User: How can a helical minibinder cover a surface where leucines, valines and a tyrosine lie beside positively charged lysine and arginine? The target is a winged helix-turn-helix domain-containing protein from Flammeovirga.

Target: MSIELRSSKLLVALCLNKGKSMQQISKLLGLPLCSYDLNKIAQKLKADGMLTNLEVSPKGIFAEPTEQAMERVNVYAA

Starting binder: MEEESEREAEIIREAQRLFREFAEAAAAKDRDGVEDIARRFQAFIDPLDDDNDQKDSFIIRLAIYDVKIKMVAERAREILRRN

Structure prediction before any mutation:
């Protein structure tokens, strides 16, 4: 699975499960991603304007999808 | 003429068909069916995950079905553990 596809799946899952950690989302999706990989993906999504309030802590990596991200996902959710 | 667009639309229709079958199993509380269709959906998308030329819109649409199926399958497993 490409990094771009994994990033898209993580973003969609965050939009549908707000408040979950990146680790919880990765486990839900069955993705073999460690915290280093998740942090790299989260930083890229933040740089692309898809995530905000990115917080890395011992409890996990937390972030909020931006309005832009929500709009991108919601166009196709209907 | 976009052959990939037409192929992508056909794949989305098949994903929708699988999702309807999944929703029926979930409504019937058929936990073996839920798990089976979740496995079949994963097998359906695995070859597509290796294709790097897919449109962003197609990727997002497939991801929505995938996430929804996994959320329901996880909830079904959680309910089982409570019993």
């Amino acid at each position: 699975m490409s990094i771009e596809l994994r990033s898209s799946k993580l973003l969609v899952a965050l939009c549908l499960n707000k408040g979950k950690s990146m680790q919880q989302i990765s486990k839900l999706l069955g993705l073999p991603l460690c915290s280093y990989d998740l942090n790299k993906i989260a930083q890229k999504l933040k740089a692309d304007g898809m995530l905000t309030n990115l917080e890395v802590s011992p409890k996990g990596i937390f972030a909020e999808p931006t309005e832009q991200a929500m709009e991108r996902v919601n166009v196709y959710a209907a | 003429m976009e052959e990939e667009s037409e192929r992508e639309a056909e794949i989305i229709r098949e994903a929708q068909r699988l999702f309807r079958e999944f929703a029926e199993a979930a409504a019937a509380k058929d936990r073996d069916g839920v798990e089976d269709i979740a496995r079949r959906f994963q097998a359906f998308i695995d070859p597509l995950d290796d294709d790097n030329d897919q449109k962003d819109s197609f990727i997002i649409r497939l991801a929505i079905y995938d996430v929804k199926i996994k959320m329901v399958a996880e909830r079904a497993r959680e309910i089982l553990r409570r019993n």

Model: It has to bury nonpolar surface while leaving those charges with partners or water. The starting design, our first reference, meets the target mainly through helix 3. All structures and binding effects here are computed, not measured.

User: Take the binder mutations D49A, D56N and V67I. D49, in helix 2, touches target M1 and L5 and pairs with K9. In helix 3, D56 pairs with target R72, and V67 meets target A13 and L16.

Model: This mutant ranks far worse and has no reliable placement on the target. Removing two salt bridges while enlarging a packed side chain may be too much at once.

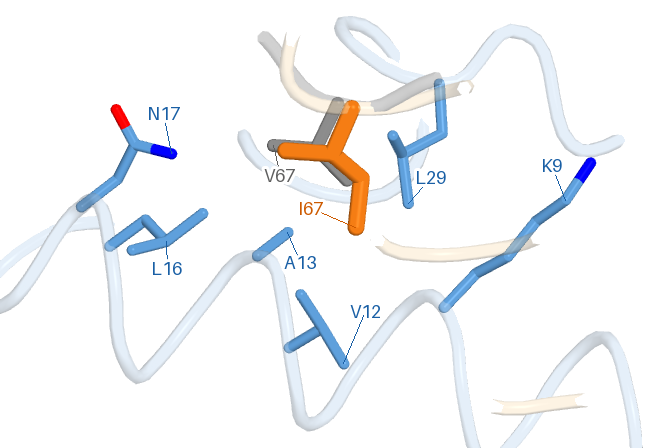
V67I with target K9, V12, A13, L16, N17 and L29; the old side chain is gray, the new orange and the target blue. Throughout, dashed lines are the polar contacts of just the one model drawn; the text follows the consensus of the predictions, so the two can differ.

User: What about D49S, D56N and E74M? The same two aspartates change, along with E74, which grazes target L28.

Model: Predicted binding is weaker, and the bound arrangement is uncertain. Losing three acids plausibly reduces attraction to the target's basic residues.

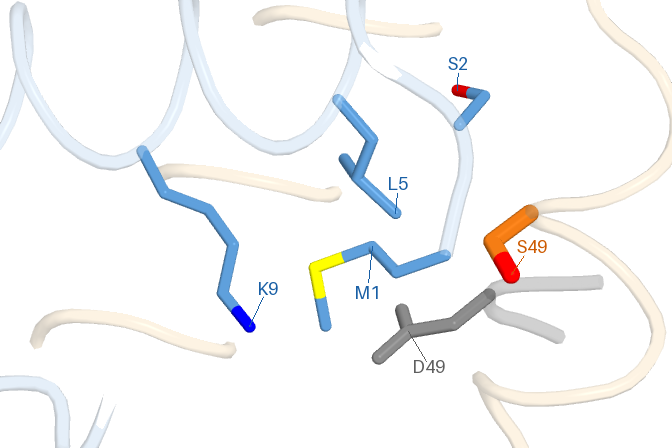
D49S beside target M1, S2, L5 and K9.

User: And D66Y alone? D66, in helix 3, also forms a salt bridge with target K9.

Model: The ranking is about the same, so the reference stays. Tyrosine lies against target K9 and L29 and hydrogen-bonds to the L29 backbone, perhaps offsetting the lost charge pair.

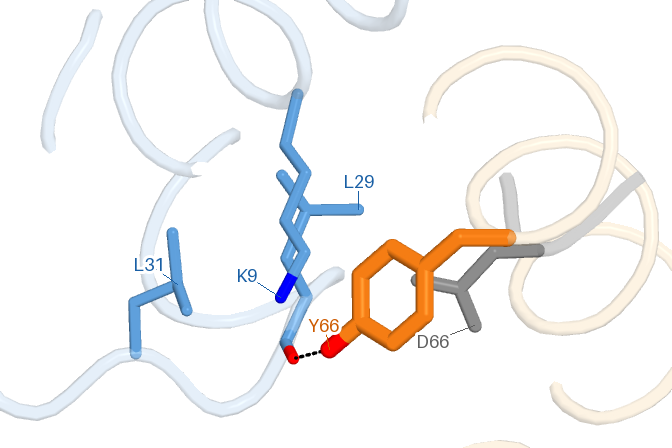
D66Y with target K9, L29 and L31.

User: Consider S57I, I60K, D66E and M71L, all in helix 3. S57 touches target Y76, I60 covers target V12, R72 and Y76, D66 pairs with target K9, and M71 meets target N17.

Model: It ranks worse, without a dependable model of the complex. One suspect is the new lysine, which brings positive charge to a largely nonpolar patch beside target R72.

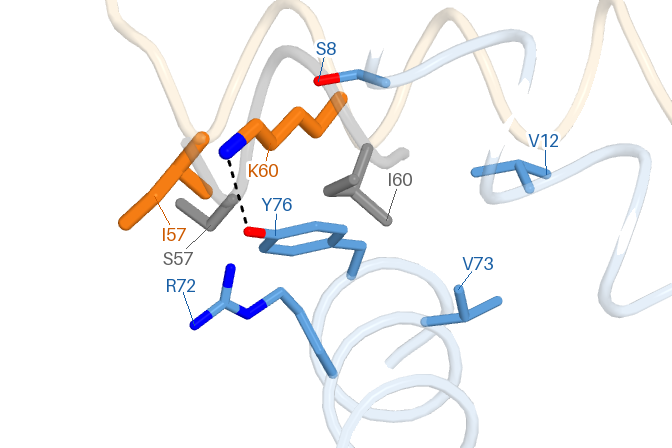
I60K and S57I near target V12, R72, V73 and Y76.

User: Suppose I60K and M71L come with D49G and E74K instead, replacing the acids near target K9 and L28?

Model: Predicted binding is far weaker, and no clear pose emerges. Added positive charge may repel the target, and glycine could loosen helix 2.

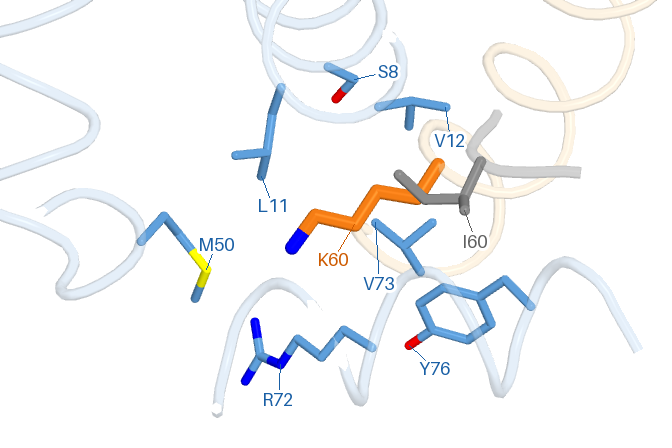
I60K amid target S8, V12, R72, V73 and Y76.

User: How do D50M, S57V and I60L fare? D50, in helix 2, skims target M1, while S57 and I60 both touch target Y76.

Model: They rank about level with the reference and are not kept. V57 and L60 still meet target Y76, suggesting that this patch tolerates modest aliphatic swaps. M50 finds no steady partner, and D56 loses its salt bridge to target R72, so that pair may be dispensable.

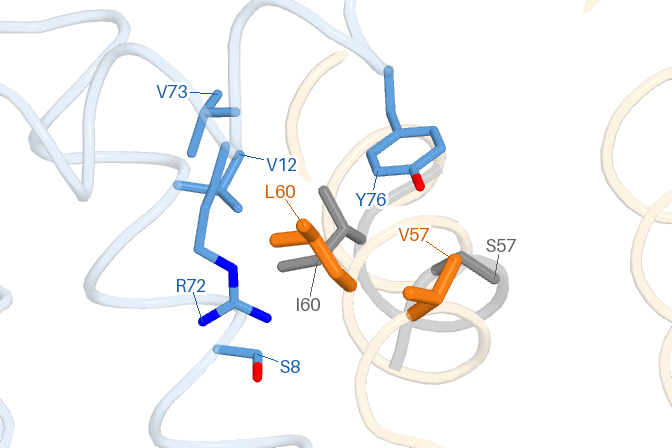
I60L and S57V with target V12, R72, V73 and Y76.

User: What of D49E, D66E and K68R? Both aspartates pair with target K9, and K68, in helix 3, just reaches target A77.

Model: This mutant ranks better and becomes the reference. Both glutamates keep their salt bridges, E66 also rests against target K9, and binder K70 gains a hydrogen bond to the target L29 backbone. Longer reach with unchanged charges may help, but this comparison isolates no single mutation.

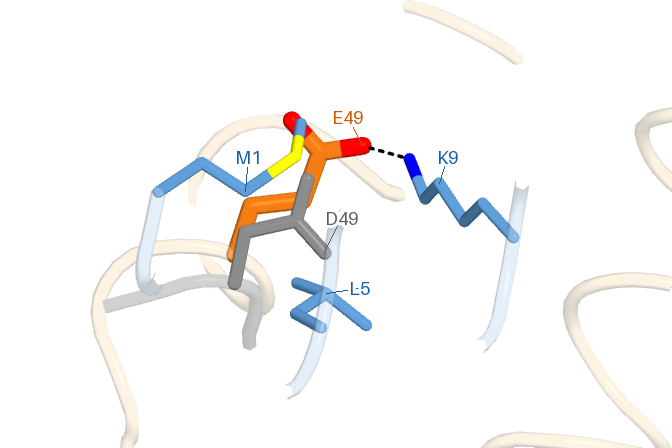
D49E beside target M1, L5 and K9.

User: What does K70S do? That helix 3 lysine lies along target L28 and L29 and makes the backbone hydrogen bond.

Model: It weakens predicted binding. Serine still touches target L28 but loses L29, probably because it is too short to reach the backbone.

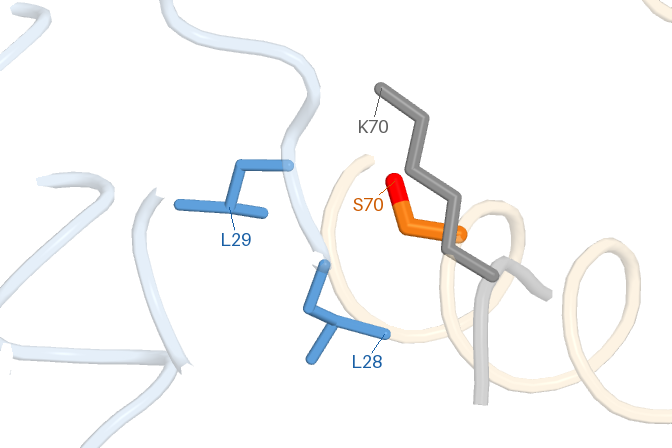
K70S with target L28 and L29.

User: Take E49K, I59A and I64T. E49 pairs with target K9; in helix 3, I59 touches target L5, and I64 nestles among target V12, V73, Y76 and A77.

Model: The mutant ranks far worse and cannot be placed with confidence. Lysine likely repels target K9, while alanine and threonine offer less nonpolar surface to bury.

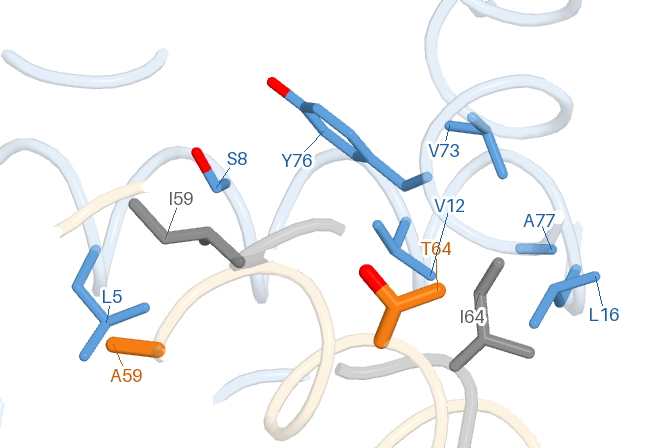
I64T and I59A among target L5, V12, V73, Y76 and A77.

User: And E49D alone? The glutamate touches target M1 and L5 as well as pairing with K9.

Model: Predicted binding is stronger, making this the reference. Aspartate keeps the same partners, so the contacts do not explain the gain. The result does suggest that the earlier improvement comes from D66E, K68R or both.

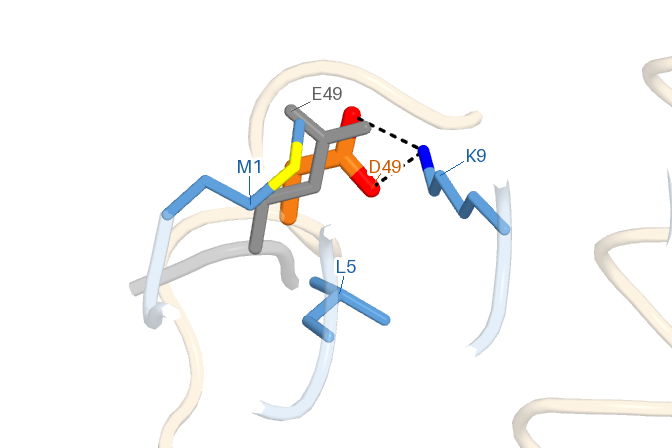
E49D beside target M1, L5 and K9.

User: What about N52D, at a loop residue that brushes target S2?

Model: The ranking hardly moves, and the reference stands. The aspartate has no lasting target contact, so its charge is probably too peripheral to matter.

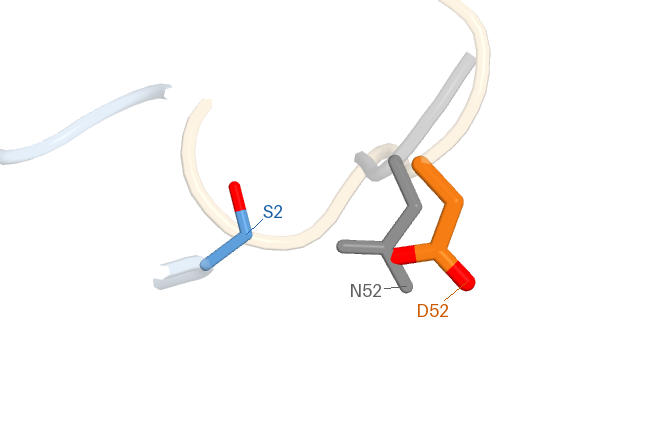
N52D near target S2.

User: Consider I60D, R61M, V67T and R68M. I60 and R61 lean on target Y76, V67 meets target A13 and L16, and R68 now hydrogen-bonds to the target A77 backbone.

Model: Together they rank far worse, leaving the pose unresolved. Burying polar groups at binder positions 60 and 67 is probably costly, and methionine cannot donate the arginine's hydrogen bond.

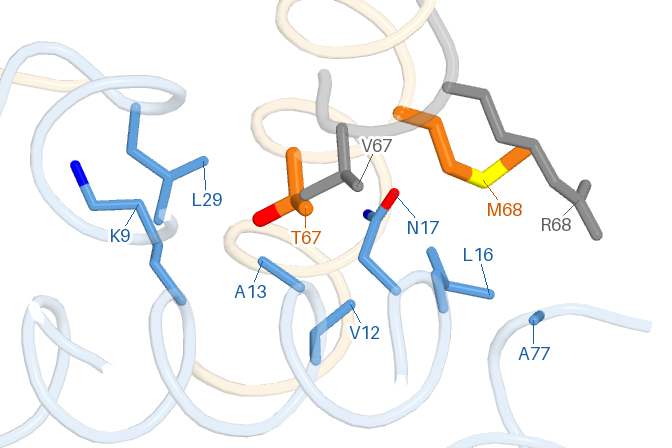
V67T and R68M with target V12, A13, L16 and A77.

User: What happens with R61K alone? That helix 3 arginine rests against target Y76.

Model: Predicted binding is essentially unchanged, so the reference keeps its arginine. Lysine touches the same tyrosine, presumably because either long side chain can lie against the ring.

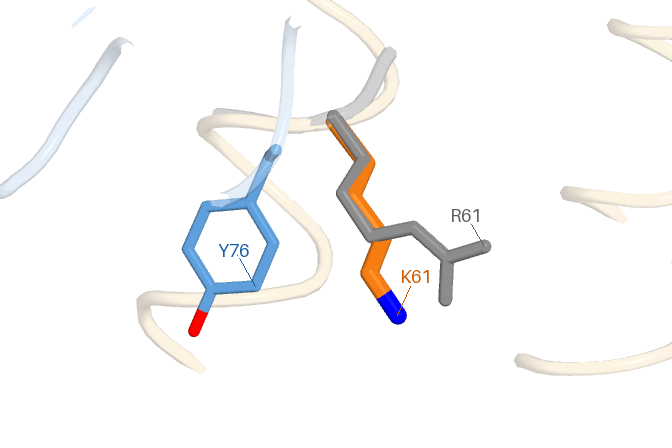
R61K beside target Y76.

User: How about I60M, K70Q and M71W? I60 covers target V12, R72 and Y76, K70 contacts target L28 and the L29 backbone, and M71 meets target N17.

Model: Predicted binding is much weaker. M60 touches target S8, V12, V73 and Y76, and W71 reaches target N17 and K20, but Q70 only grazes target L28. Losing the lysine's hydrogen bond may contribute, as with K70S, although the other mutations could share the blame.

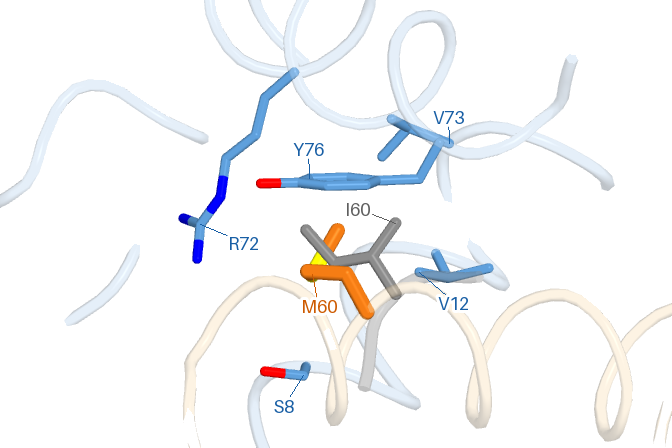
I60M amid target S8, V12, R72, V73 and Y76.

User: And R68M, M71F and E74F? R68 bonds to the target A77 backbone, M71 touches target N17, and E74 skims target L28.

Model: This ranks far worse, with no trustworthy bound structure. The arginine's hydrogen bond is no longer possible, and two new rings may fit poorly at this edge of the interface.

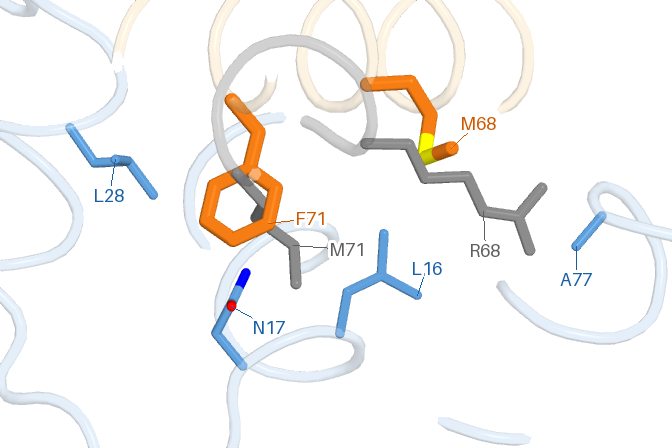
M71F and R68M with target L16, N17, L28 and A77.

User: Take A27R, D49N, R61Q and A63S. A27, in helix 1, has no regular target partner. D49 touches target M1 and L5 and pairs with K9, R61 meets target Y76, and A63, in helix 3, sits against target K9 and V12.

Model: The mutant ranks better and becomes the reference. N49 keeps target M1 and L5 and hydrogen-bonds to K9, so a full charge seems unnecessary there. Q61 still meets target Y76, S63 retains only target V12, and R27 makes no lasting contact. These contacts do not explain the gain, and no single mutation can be credited.

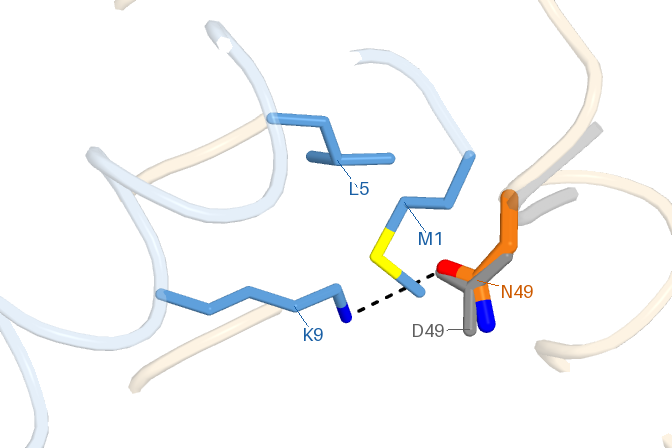
D49N beside target M1, L5 and K9.

User: What about E6P, L48V and E66Y? E6, in helix 1, and L48, in helix 2, have no steady partners on the target, while E66 pairs with target K9 and touches L29.

Model: Predicted binding is far weaker. Y66 lies against target K9 and L29 and bonds to the L29 backbone, while binder K70 loses that bond and its contact with target L28. Tyrosine is tolerated here in the starting design, but now it leaves target K9 without a salt bridge. That may matter, or proline may disrupt helix 1.

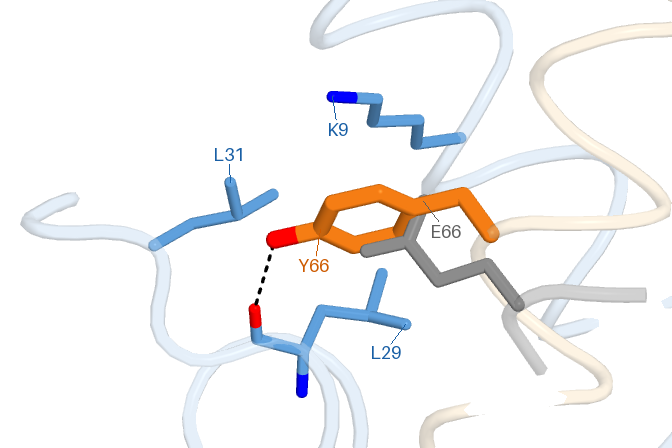
E66Y with target K9, L29 and L31.

User: How do D56A, I64V and K70E fare? D56 pairs with target R72, I64 sits among target V12, L16, V73, Y76 and A77, and K70 contacts target L28 and the L29 backbone.

Model: They rank far worse, and the binder's placement is uncertain. Valine may underfill the nonpolar pocket, alanine cannot form a salt bridge, and glutamate cannot replace lysine as a hydrogen-bond donor.

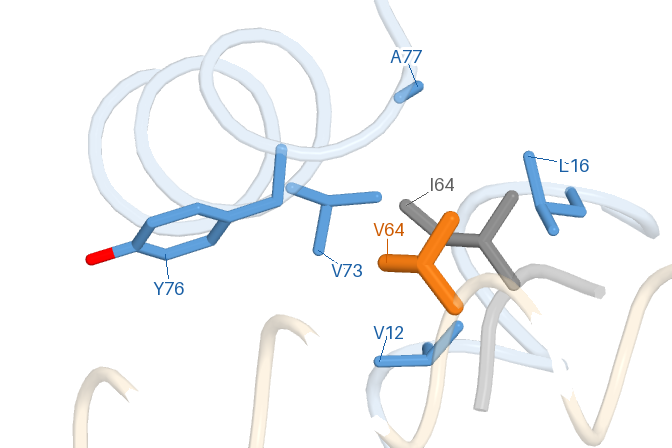
I64V among target V12, L16, V73, Y76 and A77.

User: Consider D50E, I64R and V67H. D50 skims target M1, I64 occupies that same pocket, and V67 meets target A13 and L16.

Model: Predicted binding is much weaker. E50 still grazes target M1, H67 adds target N17, and R64 hydrogen-bonds to the backbone of target V73 and N74. However, binder S57, I60 and Q61 all lose target Y76, suggesting that bulky polar groups disturb the nonpolar packing.

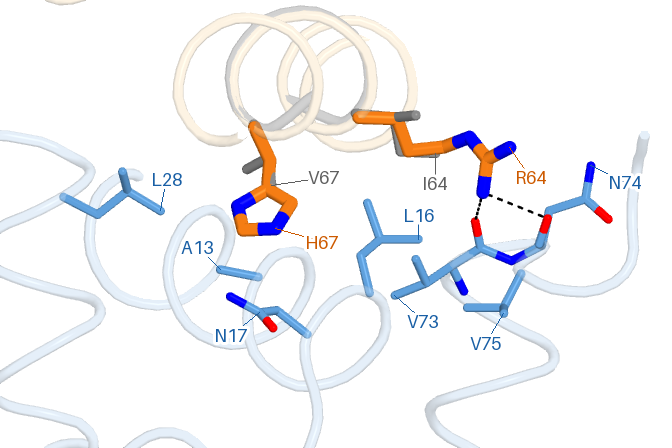
I64R and V67H with target A13, L16, N17, V73 and N74.

User: Which design ranks best overall?

Model: The current reference, carrying A27R, D49N, R61Q, A63S, D66E and K68R. It ranks far better than the start, and its interface is predicted with confidence.

Final binder: MEEESEREAEIIREAQRLFREFAEAARAKDRDGVEDIARRFQAFIDPLNDDNDQKDSFIIQLSIYEVRIKMVAERAREILRRN

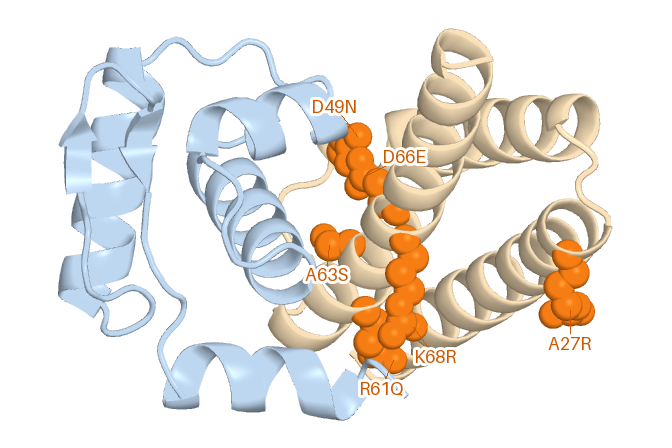
The final complex, with the target pale blue, the binder pale orange and side chains that differ from the start as orange spheres.

User: What does this target want from a binder?

Model: The predictions favor an aliphatic face on helix 3: I59 against target L5, isoleucine or leucine at 60 beside target Y76, I64 in the pocket around target V12 and V73, and V67 against target A13 and L16. For target K9, they favor glutamate at binder position 66 with aspartate or asparagine at 49. Long hydrogen-bond donors, R68 and K70, reach the target backbone at A77 and L29, while binder positions 52 and 61 seem more forgiving.

They disfavor shortening K70, putting charged or polar groups at 60, 64 or 67, placing lysine at 49 and adding aromatic rings at 71. Only the first of these is tested alone; the others are inferred from combined mutations.